The target is a putative glycosyltransferase from Escherichia coli, possibly just one domain of it: MNENEHEIVSIIMPAYNAEATIKSSVYSVIGQTFSKFKLYIINDASTDCTEEIIRSFEDSRIVYIKNDYNIGVAESRNKGIKKCKGKYIAFIDSDDLWEPNKIGNYNIFI

The starting design is a minibinder of 81 residues: SERRERIEKYVIEFAYLVMNEPESVEKTIEEMAEVFDEEEFEEFLEMLKEDFKEIMKEEKLEKMLKKIAEKYKELVEERNQ

A model of the two together, with the target as the first chain:
């Protein structure tokens, strides 16, 4: 059975020249206590070690997408949105860190 | 139906805000107070509850739904004055 069939949340991470931060950011996602997600990493034609770092992960929930040329963060997010299959979408930047319970620990400000 | 699809669109958009821009949810509640009658709003809450019960703990989800409902009622009462 493929665990990817249980994707509820699609997490979209655009990445451009993020070699300094992306490893920690990806670890903060795959370490989430909520597990029914896929992480779509859109490498926006990075020229540093970003691609090598992304490809070094062995988590089957990671979906790697590489742009042929730099198209910017907004268009990279749109590309992730078009590829994702979860009912809900969450965004994380490649230099962000999520607490282990980020997914499911939501608060609203009214 | 078109009515149910319209409500579902609000559920999906609201869920986006909860997960990504929680400081912006009030605007969507304001819109619902303008365009939804009480039956439509209750359907919105039930759809949101069903969608989020696999993501959030029950107690936390019920607390969130209560906040949404209280704000909606407040806005509807303000517009009737």
């Amino acid at each position: 059975m493929n665990e990817n069939e249980h994707e509820i949340v699609s997490i979209i991470m655009p990445a451009y020249n993020a070699e300094a931060t992306i490893k920690s950011s990806v670890y903060s996602v795959i370490g989430q206590t909520f597990s029914k997600f896929k992480l779509y990493i859109i490498n926006d034609a990075s020229t540093d070690c970003t691609e090598e770092i992304i490809r070094s992960f062995e988590d089957s929930r990671i979906v790697y997408i590489k742009n042929d040329y730099n198209i910017g963060v907004a268009e990279s997010r749109n590309k992730g949105i078009k590829k994702c299959k979860g009912k809900y979408i969450a965004f994380i930047d490649s230099d962000d860190l999520w607490e282990p319970n980020k997914i499911g620990n939501y608060n609203i400000f009214i | 139906s078109e009515r149910r699809e319209r409500i579902e669109k609000y559920v999906i958009e609201f869920a986006y805000l909860v997960m990504n821009e929680p400081e912006s949810v009030e605007k969507t509640i304001e819109e619902m107070a303008e365009v939804f009658d009480e039956e439509e709003f209750e359907e919105f809450l039930e759809m949101l509850k069903e969608d989020f019960k696999e993501i959030m703990k029950e107690e936390k989800l019920e607390k969130m739904l209560k906040k949404i409902a209280e704000k909606y009622k407040e806005l509807v009462e303000e517009r009737n004055q």

All structures and binding outcomes here are computational predictions from a model, not measured results.

The binder's four helices sit against target strands and neighbouring loops. From helix 1, Met19 packs on target Val9, Tyr88 and Tyr106, while Asn20 hydrogen-bonds to the backbone of target Ile89 and Phe91. Helix 3 meets target Ile8, Phe34, Lys87 and Tyr88. Helices 2 and 4 flank the target's tail, from Asn105 to Ile110.

## Mutant 1: L48F

Binder Leu48, in helix 3, has no stable contact with the target. With phenylalanine there, the design is more likely to bind, by the model, and becomes the running best. The ring makes no stable target contact either, but binder Met64 gains target Tyr106 and Asn107, perhaps because the helices settle differently.

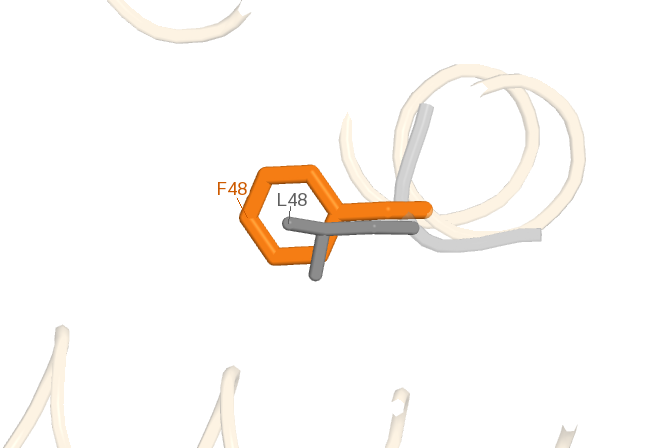
L48F has no target residue near enough to draw; close-ups show old side chains in gray, new ones in orange and target residues in blue. These views use one predicted model apiece and draw its polar contacts as dashes; the text goes by what most predictions agree on, which may be fewer bonds.

## Mutant 2: I12R, K57P, K73R

Binder Ile12 in helix 1 grazes target Lys87 and Tyr88, while Lys57 in a loop and Lys73 in helix 4 make no lasting contact. The model rates this mutant more likely to bind, so all three mutations carry forward. Neither arginine holds the target, Pro57 brushes target Gly104, and binder Ile55 gains target Val9. Proline may stiffen the loop, though its contribution is not isolated.

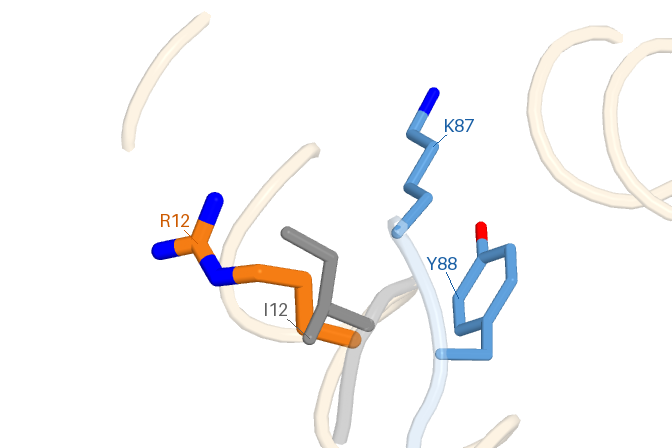
I12R beside target Lys87 and Tyr88.

## Mutant 3: V11P, A15V, Y16N

In binder helix 1, Val11 skims target Tyr88, Ala15 packs against it, and Tyr16 rests on target Phe91. Binding becomes far less likely, by the model. Val15 still meets Tyr88, but Pro11 loses touch and Asn16 only grazes target Ile89. A proline within the helix, a branched residue at 15 and a lost aromatic contact could each do harm.

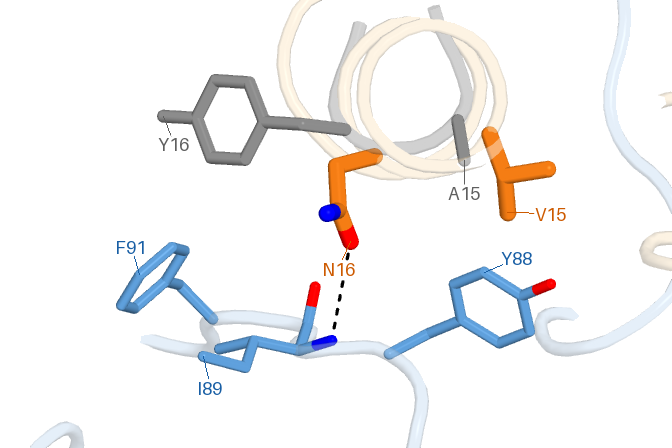
Y16N and A15V with target Tyr88, Ile89 and Phe91.

## Mutant 4: E26L, I29N, E54D

In binder helix 2, Glu26 brushes target Ile110 and Ile29 packs on it. Glu54 in helix 3 lies against target Ile8 and forms a salt bridge with target Lys36. The model finds this combination less likely to bind. Leu26 now packs on Ile110, but Asn29 hardly reaches it, and Asp54 loses the bridge and most of its packing. Aspartate is probably too short for that job.

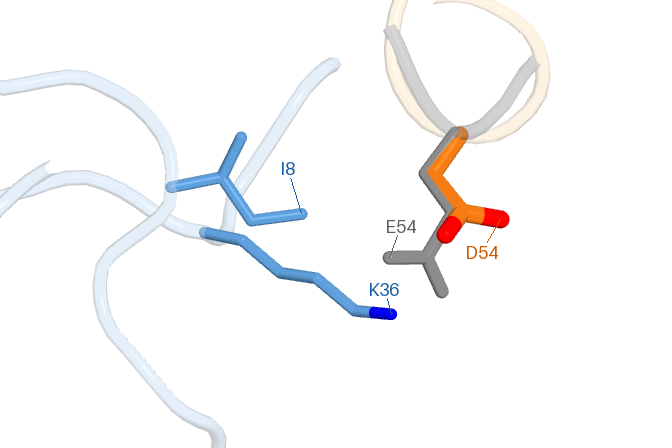
E54D near target Ile8 and Lys36.

## Mutant 5: V11A

Binder Val11 touches target Tyr88 only lightly. Trimming it leaves a design that is less likely to bind, by the model. Ala11 makes no stable contact, and binder Asp51 stops packing on Tyr88, exchanging its hydrogen bond there for one involving backbone. Valine may help position the groups around that ring.

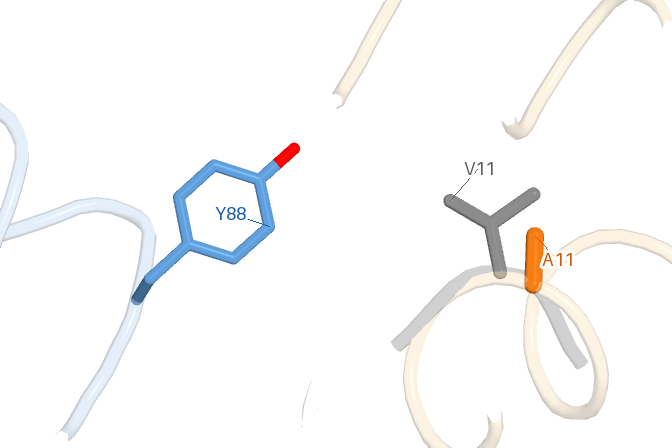
V11A next to target Tyr88.

## Mutant 6: P22Q, V25L

Binder Pro22 and Val25, in helix 2, pack on target Phe109 and Ile108 respectively. The predicted chance of binding falls. Leu25 keeps Ile108, but Gln22 lets go of Phe109. Proline suits both an aromatic neighbour and the start of a helix, so its loss is a plausible cause, though leucine may also contribute.

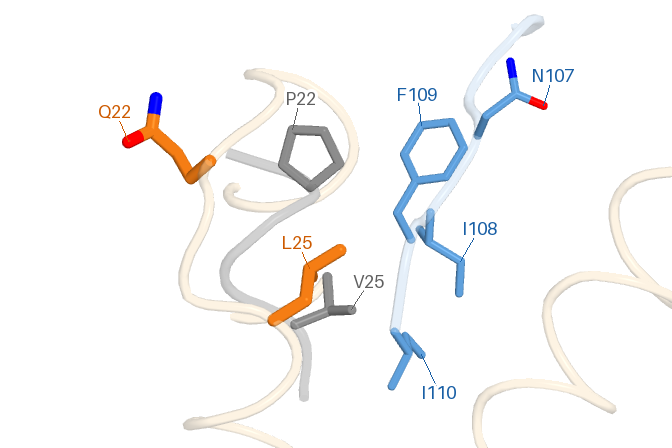
V25L and P22Q along target Asn107, Ile108, Phe109 and Ile110.

## Mutant 7: Y16W, I55V

Binder Tyr16 packs on target Phe91, and Ile55 in helix 3 reaches target Ile8, Val9, Phe34 and Tyr88. By the model, this pair is much less likely to bind. Trp16 stays on Phe91, Val55 packs on target Tyr88 and Tyr106, and binder Pro22 loses target Phe109. Either the larger ring or the shorter side chain could be shifting the fit.

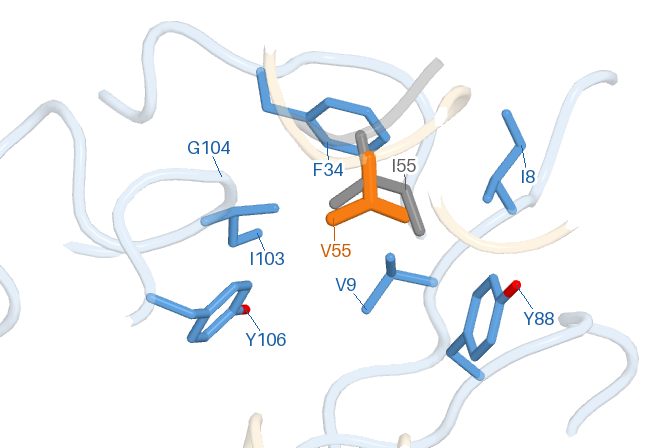
I55V among target Ile8, Val9, Phe34, Tyr88 and Tyr106.

## Mutant 8: S24K

Binder Ser24 sits in helix 2 without a stable target contact. The mutant is about as likely to bind, by the model, and is not kept. Lysine finds no partner either, as expected if the position faces solvent.

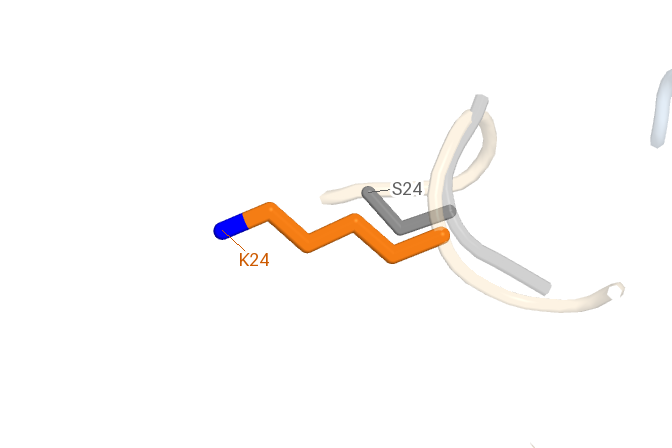
S24K, with no target residue close enough to appear.

## Mutant 9: K60R

Binder Lys60, in helix 4, hydrogen-bonds to target Asn105 and Asn107 and packs on the former. Arginine makes the design less likely to bind in the model. It keeps Asn105 but trades the Asn107 bond for one to the backbone of target Tyr106, while binder Ile55 loses target Val9. The charge is unchanged, so the broader head group may simply fit less well.

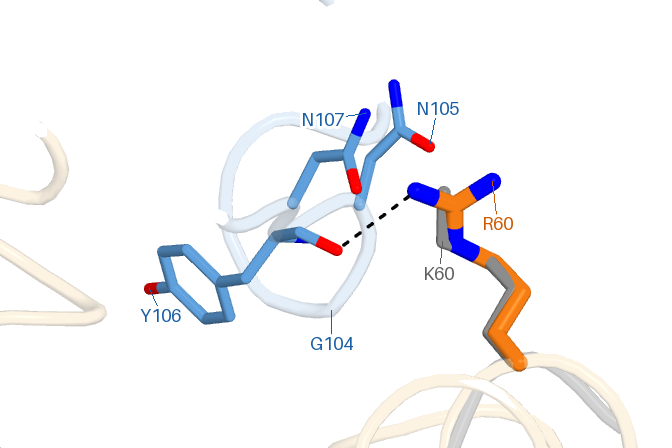
K60R against target Gly104, Asn105, Tyr106 and Asn107.

## Mutant 10: A15K, I29L

Binder Ala15 packs on target Tyr88, and Ile29 on target Ile110. The modelled likelihood of binding drops sharply. Both replacements keep those partners, but binder Asp51 loses its packing on target Lys87 and its original hydrogen bond to Tyr88. Lysine may crowd this spot and bring positive charge too near Lys87, although Leu29 cannot be cleared.

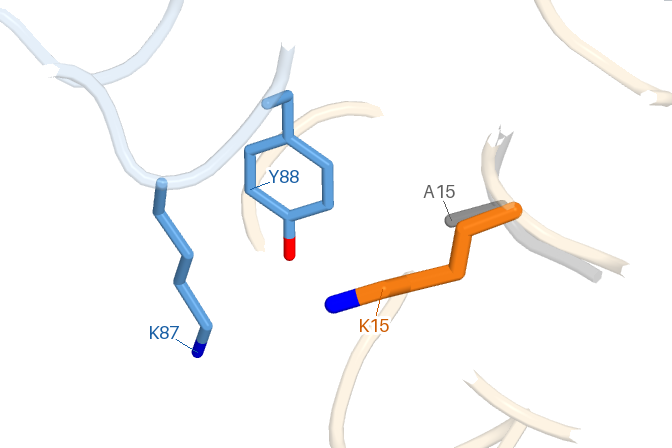
A15K beside target Lys87 and Tyr88.

## Mutant 11: M19F, N20G

Binder Met19 lies against target Val9, Tyr88 and Tyr106, and Asn20 bonds to the backbone of target Ile89 and Phe91. The model judges the mutant far less likely to bind and cannot place it with confidence, so no new contacts can be read. Glycine has no side chain to make those bonds, and a rigid ring may not fit where methionine bends.

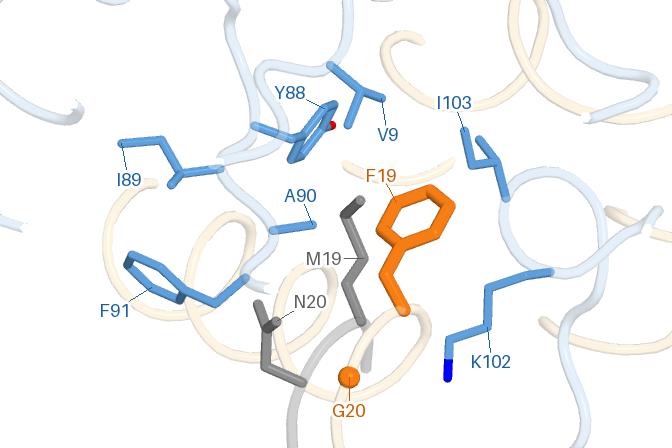
M19F and N20G near target Val9, Tyr88, Ile89, Ala90 and Phe91.

## Mutant 12: F52E, M64H

Binder Phe52 in helix 3 packs on target Tyr88, while Met64 in helix 4 covers target Tyr106, Asn107 and Ile108. This design is much less likely to bind, by the model, and its position on the target is uncertain. Both mutations put polar groups into largely hydrophobic packing, which probably disrupts the interface or the binder's own core.

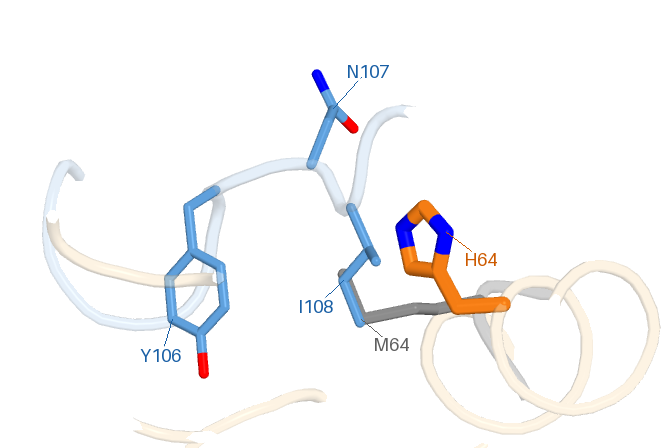
M64H facing target Tyr106, Asn107 and Ile108.

## Mutant 13: I55V

This time binder Ile55, with its contacts to target Ile8, Val9, Phe34 and Tyr88, changes alone. The predicted likelihood of binding is essentially unchanged, and isoleucine stays. Val55 again packs on target Tyr88 and Tyr106, apparently an adequate substitute. That points to Trp16, alone or together with valine, as the trouble in mutant 7.

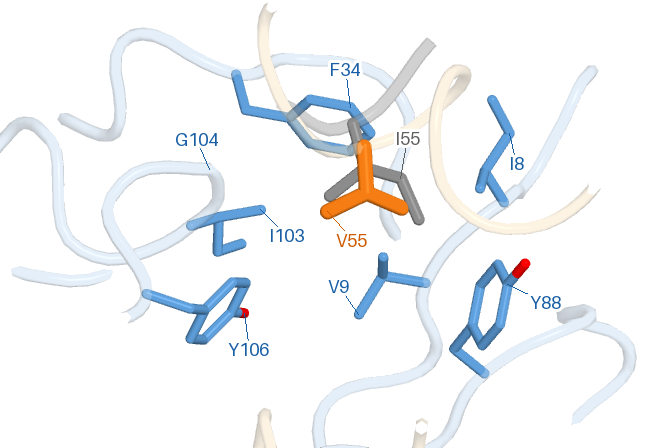
I55V surrounded by target Ile8, Val9, Phe34, Tyr88 and Tyr106.

## Mutant 14: F52Y, I55Q, K71R

Binder Phe52 and Ile55 both rest on target Tyr88, with Ile55 also reaching Ile8, Val9 and Phe34. Binder Lys71 in helix 4 packs on target Ile110. Binding is far less likely in the model, which gives no reliable placement. Burying a hydroxyl and an amide in this hydrophobic patch could be costly, but the three effects cannot be separated.

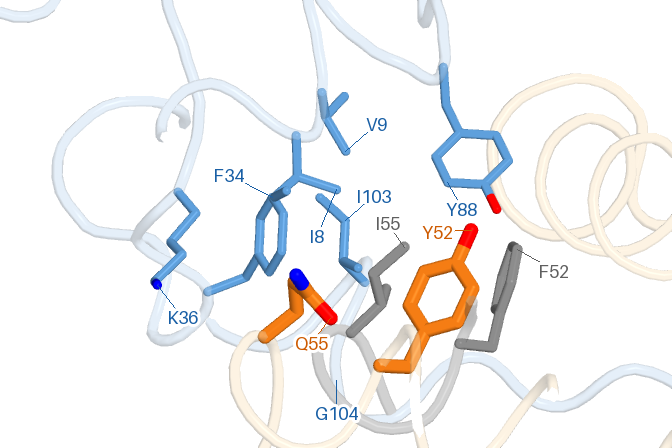
I55Q and F52Y with target Ile8, Val9, Phe34 and Tyr88.

## Mutant 15: E2A, I68V

Binder Glu2 in helix 1 has no lasting target contact, and Ile68 in helix 4 grazes target Ile108 and Ile110. The mutant is more likely to bind, by the model, and takes over as the running best. Ala2 stays clear, Val68 makes the same light touches, and a few contacts elsewhere disappear. The contacts do not explain the gain.

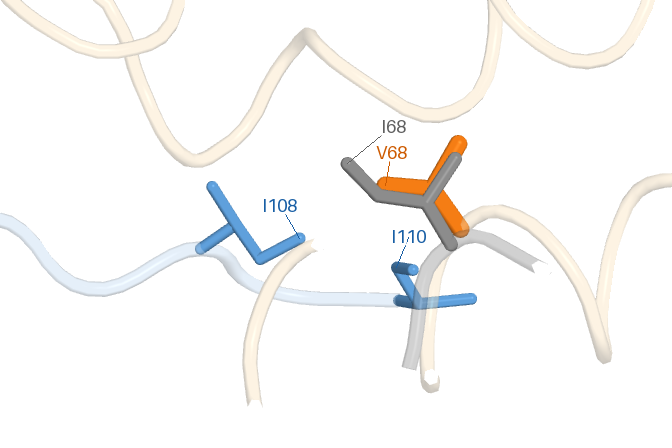
I68V next to target Ile108 and Ile110.

## Mutant 16: E23R, V68E, K71N

Binder Glu23 in helix 2 brushes target Phe109, Val68 skims target Ile108 and Ile110, and Lys71 packs on Ile110. The model makes this design far less likely to bind. Arg23 reaches Ile110 and Glu68 packs on Ile108, but Asn71 loses contact, and binder Pro22 and Ile29 release the tail. A carboxylate beside the target's isoleucines and a shorter side chain at 71 may both suit this hydrophobic stretch poorly.

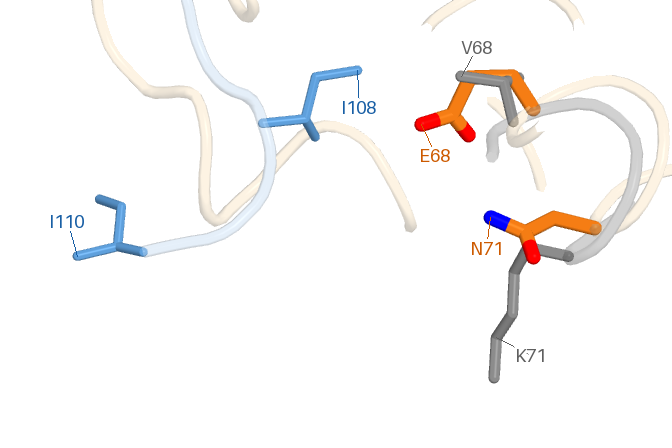
V68E and K71N alongside target Ile108 and Ile110.

## Mutant 17: F52M

Binder Phe52 packs against the ring of target Tyr88. With methionine, the design is less likely to bind, by the model. Met52 packs on target Tyr106 instead, and binder Asp51 no longer packs on target Lys87. Hydrophobicity alone seems insufficient here, and phenylalanine's flat, nonpolar ring probably matters.

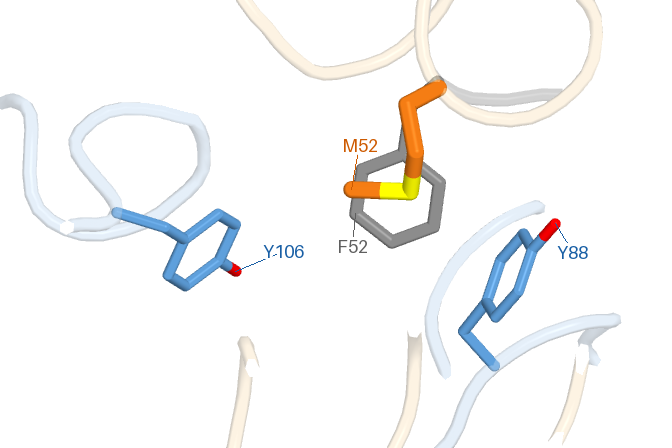
F52M with target Tyr88 and Tyr106.

## Mutant 18: N20W, K67V, K71W

Binder Asn20 bonds to the backbone of target Ile89 and Phe91. In helix 4, Lys67 grazes target Ile110 and Lys71 packs on it. The model rates the mutant much less likely to bind and finds no dependable arrangement. Tryptophan cannot reproduce asparagine's paired bonds to a strand edge. This echoes mutant 11, though neither changes Asn20 alone.

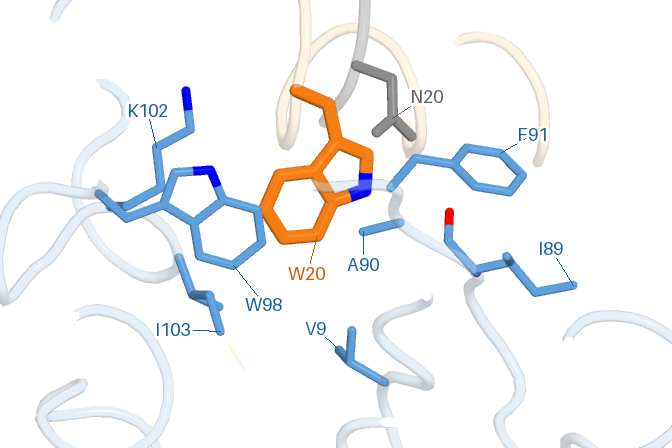
N20W near target Val9, Ile89, Ala90, Phe91 and Trp98.

## Mutant 19: A15G, K27D, M47E

Binder Ala15 packs on target Tyr88, while Lys27 in helix 2 and Met47 in helix 3 make no stable contact. This design is more likely to bind, by the model, and becomes the running best. Gly15 just brushes Tyr88, Asp27 stays clear, and Glu47 forms a salt bridge with target Lys87. Binder Lys60 loses its bond to target Asn107 and its packing on Asn105. The new bridge and extra room beside Tyr88 are both plausible explanations.

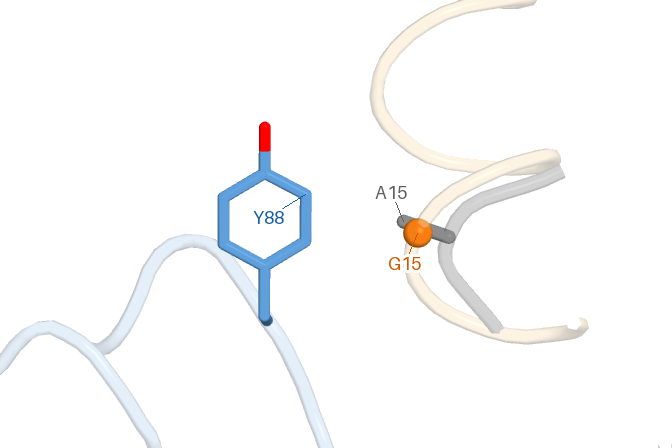
A15G beside target Tyr88.

## The overall best

Mutant 19 is the best design, carrying E2A, I12R, A15G, K27D, M47E, L48F, K57P, I68V and K73R: SARRERIEKYVREFGYLVMNEPESVEDTIEEMAEVFDEEEFEEFLEEFKEDFKEIMPEEKLEKMLKKVAEKYRELVEERNQ

By the model, it is far more likely to bind than the start, and its interface is predicted with confidence. Here binder Arg12 also packs on target Lys87 and hydrogen-bonds to its backbone.

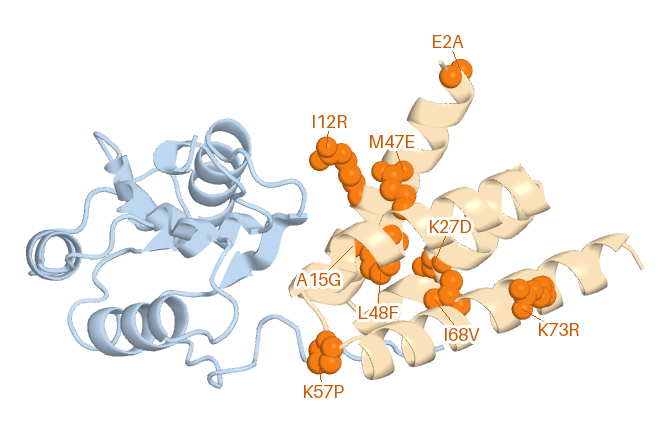
The whole final complex, with the target in pale blue, the binder in pale orange and side chains that differ from the start as orange spheres.

## What the target wants

The predictions favor hydrophobic packing around target Tyr88 and Tyr106, supplied by binder Met19, Phe52, Met56 and Met64, with isoleucine or valine at 55. They favor keeping binder Val11, a small residue at 15, Tyr16 against target Phe91, and Asn20 bonded to the strand backbone. Along the target's tail, the preferred design uses Val18, Pro22, Val25, Ile29 and the long chain of Lys71, with lysine rather than arginine at 60 for target Asn105. Its acidic Glu47 and Asp51 pair with target Lys87, and Glu54 with target Lys36.

The predictions argue against bulk at binder positions 15 and 16, proline within helix 1, replacing Asn20 or Phe52, and polar or charged groups at 55, 64 and 68. Most of these warnings rest on combined mutations, so they are less certain than the single substitutions at 11, 52 and 60.